Researcher: What is the target?

Modeller: It is a four-helix bundle protein from the PVC group of bacteria, possibly one domain of a larger protein.

Researcher: And the site?

Modeller: It is a largely helical surface, where nonpolar side chains lie among charged ones, many of them glutamates. The structures and binding changes discussed here are a computational model's predictions, not observations.

Researcher: The target sequence is: MTSPHFHHEKLTAYQRAIEFVAWVEGVNQEITGRSAAKEQLDRASTSILLNLAEGNGKRSAADRRRFFDIARGSAVECAACLDVFVAKNLITRERAREGKAILHEAVAMISGLISHFSTKIGEDAEGYGLAEFGDKETREGDKKQDSIRP

The starting binder, a nanobody, is: QVQLVESGGGLVQPGGSLRLSCAASGSIFSLAGHGWYRQAPGKQRELVAHIFASGRTDYADSVKGRFTISRDNAKNTVYLQMNSLKPEDTAVYYCNEFVITVDLARRTVTIRRASWGQGTQVTVSS

Numbering runs sequentially along each chain, with no antibody scheme. What does S54→N do in the binder's CDR2?

Modeller: S54 hydrogen-bonds to target E19. The substitution is predicted to stabilize the complex, so this variant becomes the parent sequence, on which further substitutions are made. N54 only grazes target Q15, while binder H50 gains contact with target A22. A small shift in seating may help, but the contacts do not clearly explain the gain.

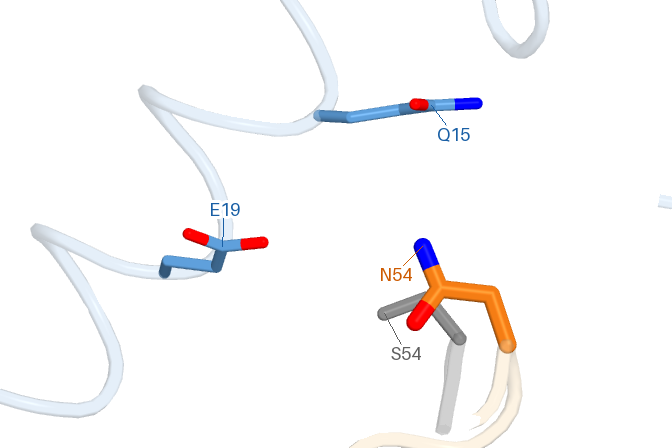
S54→N is shown near target Q15 and E19, with the old side chain gray, the new one orange and target residues blue. Each close-up shows one of several predicted models, with close polar atoms joined by dashes; a bond that most other predictions lack is treated as absent in the text.

Researcher: What about L31→I + R107→M?

Modeller: L31, in CDR1, has no consistent contact with the target, while R107, in CDR3, forms a salt bridge with target E54. The pair is computed to be strongly unfavorable, and the parent sequence stays. The variant has no reliable docked position, so its contacts cannot be read. Methionine cannot supply the positive charge that pairs with E54, which is a plausible cause, but L31→I could also contribute.

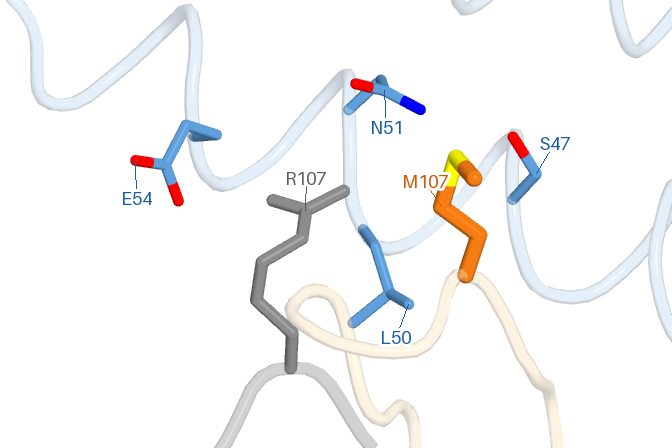
R107→M is laid onto the parent's pose, with target S47, L50, N51 and E54.

Researcher: How does R113→L fare?

Modeller: This CDR3 arginine only brushes target E25 and Q29 in the parent, although it forms a salt bridge with E25 in the starting design. Leucine is predicted to destabilize the complex and is not kept. It does rest against E25, but a nonpolar side chain offers that carboxylate no compensating charge, which probably makes it the poorer neighbor.

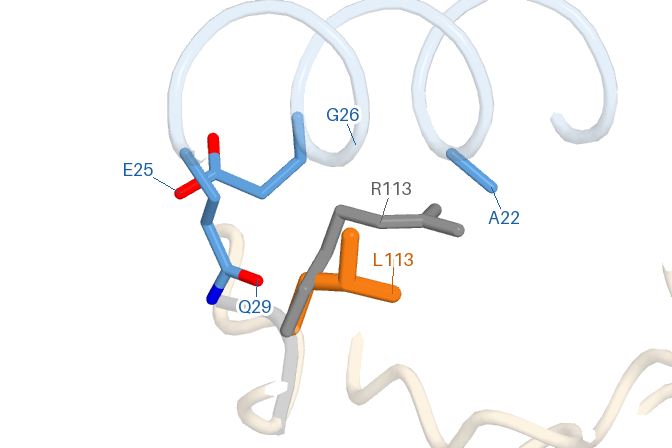
R113→L is shown with target A22, E25, G26 and Q29, the old binder laid onto the new pose.

Researcher: What happens with R56→K?

Modeller: R56, in CDR2, lies against target R16 and E19, forming a salt bridge with the glutamate while sitting close to the like charge of R16. The computed effect is unfavorable, so arginine stays. Lysine makes salt bridges with target E19 and E105, but loses the packing on R16 while remaining near its charge. Arginine's broad, flat end may fit better in this parent, though the contacts give no firm explanation.

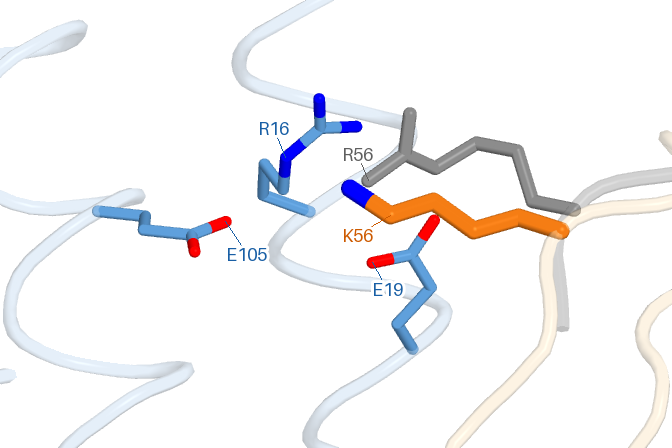
R56→K is shown with target R16, E19 and E105.

Researcher: And G33→T, in CDR1?

Modeller: G33 makes no lasting contact with the target. Threonine is predicted to stabilize the complex and joins the parent sequence. It touches target A22 only lightly, but other contacts shift. Binder Y37 now meets target G26 and Q29, and binder F98 reaches target E25, while binder H50 and I111 lose their contacts with target A22 and V21, respectively. The branched side chain may restrict the loop or adjust how the nanobody sits on the helix.

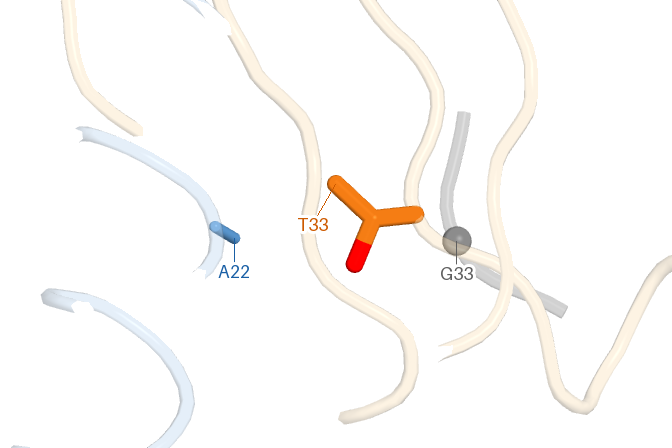
G33→T is shown beside target A22.

Researcher: What does D58→G + F98→W do?

Modeller: D58, in CDR2, just grazes target W23 and I102, and F98, in CDR3, rests on target A22 and E25. Together the substitutions are computed to be favorable, and both are carried forward. G58 has no consistent target contact. W98 covers target A22, E25, G26 and Q29 and hydrogen-bonds to the backbone of A22. Nearby, binder Y37 trades packing on G26 for a hydrogen bond to its backbone, and binder L47 settles against target G26 and E30, while binder E46 and D61 each lose a contact.

Small residues such as A22 and G26 leave room for a large ring to approach the helix backbone, and tryptophan has an NH donor that phenylalanine lacks. That could explain the gain, but removing D58 may also help, and neither substitution is tested alone.

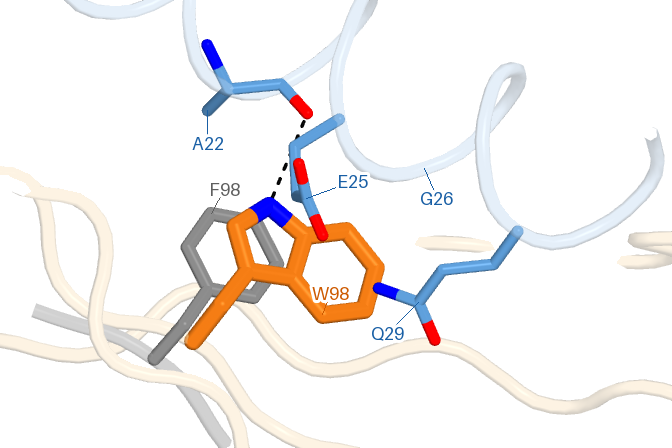
F98→W is shown with target A22, E25, G26 and Q29.

Researcher: How about F52→L?

Modeller: F52, in CDR2, lies across target E19, A22, W23 and I102. Replacing it is predicted to destabilize the complex, so the parent sequence is unchanged. Of those partners, leucine keeps only E19. Binder R56 also loses its packing on target R16 and E19, and binder R113 its packing on target Q29. New contacts from binder N54 to target E19 and binder K64 to target E94 apparently do not compensate. The aromatic ring probably spans a patch too wide for leucine.

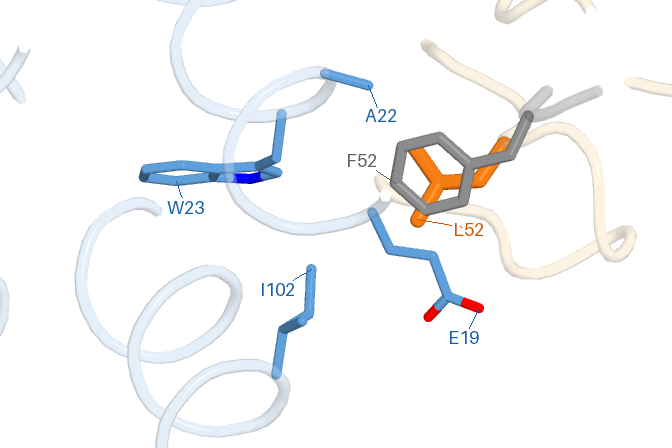
F52→L is shown with target E19, A22, W23 and I102.

Researcher: What is the effect of W98→S?

Modeller: Binder W98 covers the target from A22 to Q29 and donates the hydrogen bond to the A22 backbone. Serine is computed to be unfavorable, and tryptophan is retained. S98 makes only a glancing contact with target E25, and binder L47 loses its packing on target G26 and E30. So short a side chain probably leaves the shallow surface over the helix unfilled.

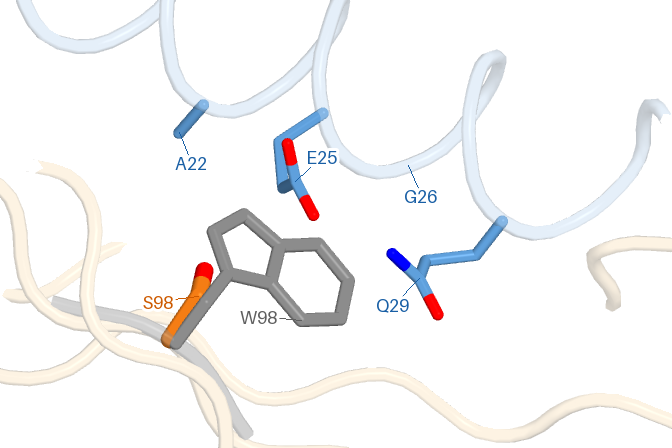
W98→S is shown with target A22, E25, G26 and Q29.

Researcher: And T57→I?

Modeller: T57 lies in CDR2 and has no regular contact with the target. Predicted stability is essentially unchanged, and the parent keeps threonine. Isoleucine finds no partner either, so its extra nonpolar surface presumably has nothing on the target to act on.

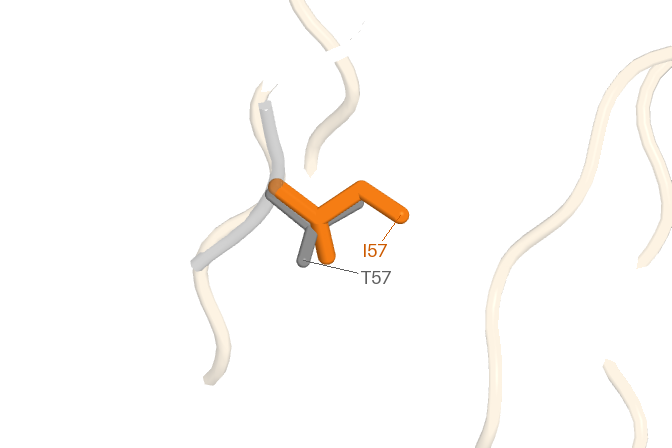
T57→I is shown, with no target residue close enough to be drawn.

Researcher: What comes of R56→I + R107→D?

Modeller: Binder R56 packs against target R16 and E19 and forms salt bridges with E19 and E105, while binder R107 pairs with target E54. This combination is predicted to destabilize the complex severely and is discarded. No dependable pose emerges. Isoleucine removes a positive charge between two glutamates, and aspartate would put a negative charge beside a third, so either could be responsible. Both variants that replace R107 lose their predicted pose, which suggests it matters, but each carries a second substitution.

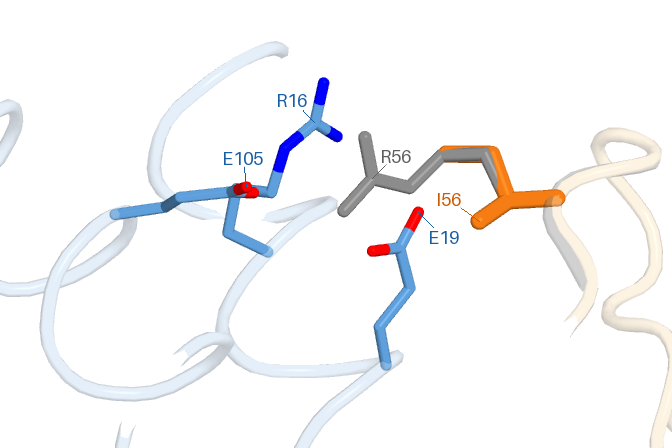
R56→I is laid onto the parent's pose, with target R16, E19 and E105.

Researcher: What about N96→S?

Modeller: N96, at the base of CDR3, hydrogen-bonds to target Q29. The substitution is computed to be neutral, and asparagine remains. Serine makes a hydrogen bond to the same glutamine, so either small polar side chain seems adequate.

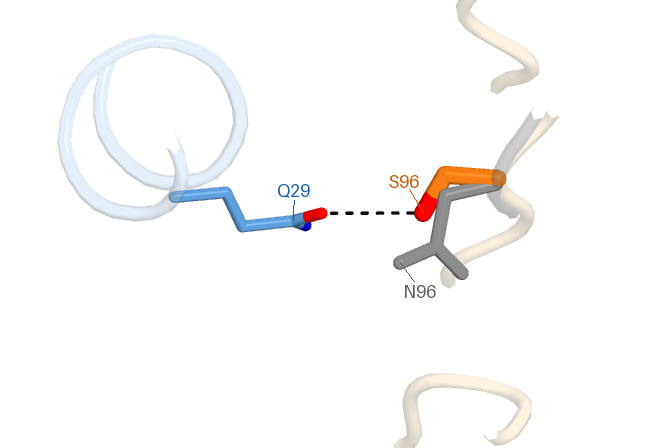
N96→S is shown beside target Q29.

Researcher: How does W98→Q compare with the parent?

Modeller: The tryptophan it replaces contacts target A22, E25, G26 and Q29, with a hydrogen bond to the A22 backbone. Glutamine is predicted to destabilize the complex and is not adopted. It preserves that hydrogen bond and the packing on A22 and E25, but no longer covers G26 or Q29. Binder L47 also loses contact with target G26, and binder F52 with target W23. Taken with the serine result, this suggests that the ring's breadth matters and that a donor alone is not enough.

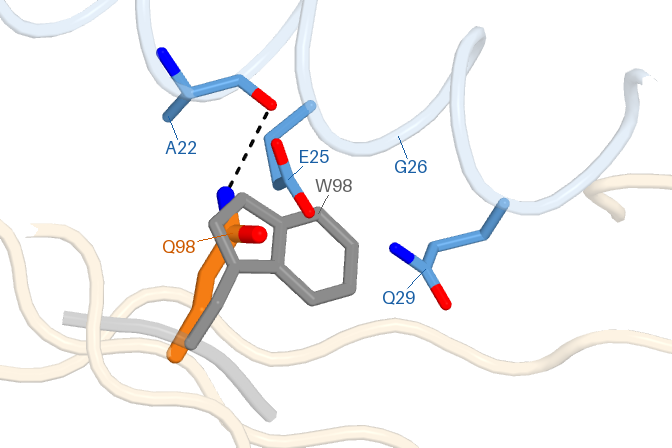
W98→Q is shown with target A22, E25, G26 and Q29.

Researcher: What does L104→I change?

Modeller: L104, in CDR3, rests on target A53. The model predicts no appreciable difference, so the parent sequence stands. Isoleucine rests on the same alanine, and this nonpolar contact appears to tolerate either branching pattern.

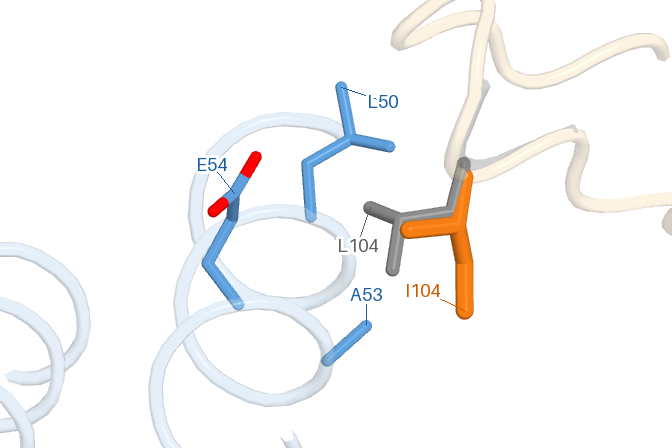
L104→I is shown with target L50, A53 and E54.

Researcher: What does R56→K do in the present parent?

Modeller: Here binder R56 packs against target R16 and E19 and makes salt bridges with both E19 and E105. The computed effect is about neutral, and arginine is kept. Lysine holds on to E19 and stays near the charge of R16, but loses the R16 packing and the E105 bridge. The same substitution is computed to be unfavorable in the earlier parent, where lysine does reach E105, so the salt bridges do not explain the difference. Any advantage of arginine seems to depend on the surrounding sequence.

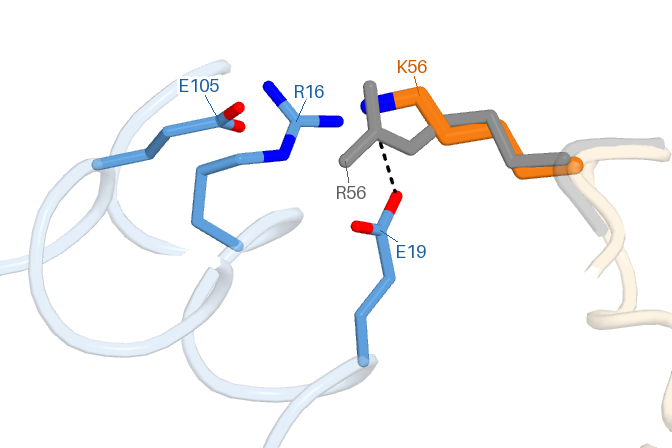
R56→K is shown in this parent with target R16, E19 and E105.

Researcher: And V102→I?

Modeller: Binder V102, in CDR3, leans on target L49. Isoleucine leaves the predicted stability about where it is and is not carried forward. It leans on the same leucine, and its extra carbon gains no new partner.

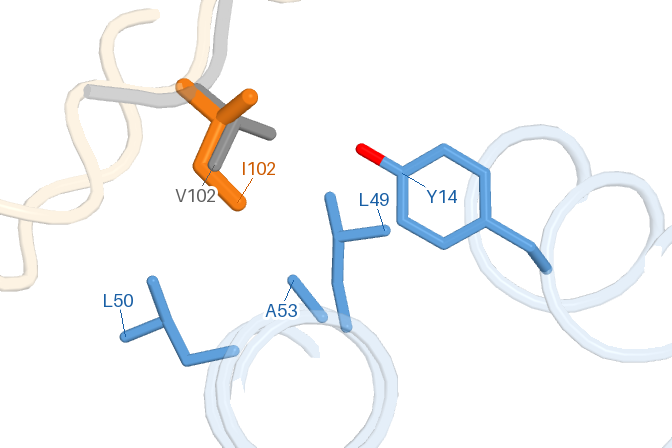
Binder V102→I is shown with target Y14, L49, L50 and A53.

Researcher: Which design comes out best overall?

Modeller: It is the one carrying G33→T + S54→N + D58→G + F98→W, which is predicted to form a much more stable complex than the starting design. Its interface is modelled with confidence, and in that structure binder N54 hydrogen-bonds to target E19.

Its sequence is: QVQLVESGGGLVQPGGSLRLSCAASGSIFSLATHGWYRQAPGKQRELVAHIFANGRTGYADSVKGRFTISRDNAKNTVYLQMNSLKPEDTAVYYCNEWVITVDLARRTVTIRRASWGQGTQVTVSS

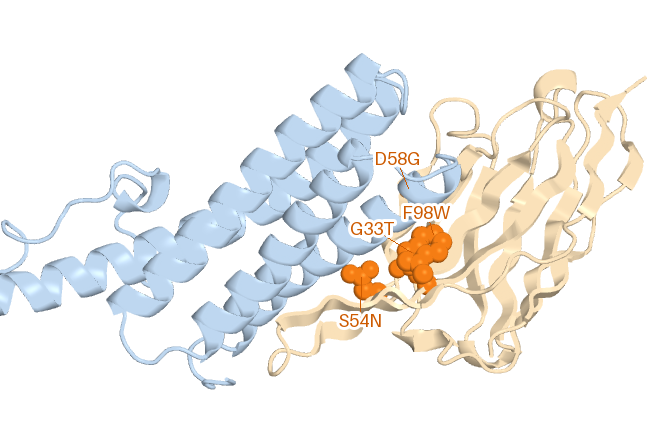
The whole final complex is shown with the target pale blue, the binder pale orange and the side chains that differ from the start as orange spheres.

Researcher: What does this target want from a binder?

Modeller: The predictions favor broad aromatic side chains around target A22, with binder W98 lying along the helix toward Q29 and binder F52 reaching target W23 and I102. They also favor threonine over glycine at binder position 33 and asparagine over serine at 54, for less clear reasons. Positive charges at binder positions 56, 107 and 113 face target E19 and E105, E54, and E25, respectively, although the case for R107 rests on paired substitutions.

Binder I100, V102, L104 and V109 cover the target's nonpolar surface around I18, V21, L49, L50 and A53. Isoleucine serves about equally well at binder 102 and 104, as does serine for the hydrogen bond at 96. The predictions argue against shrinking the aromatic residues at 52 and 98, and against placing nonpolar or acidic side chains where the binder's arginines meet the target's glutamates.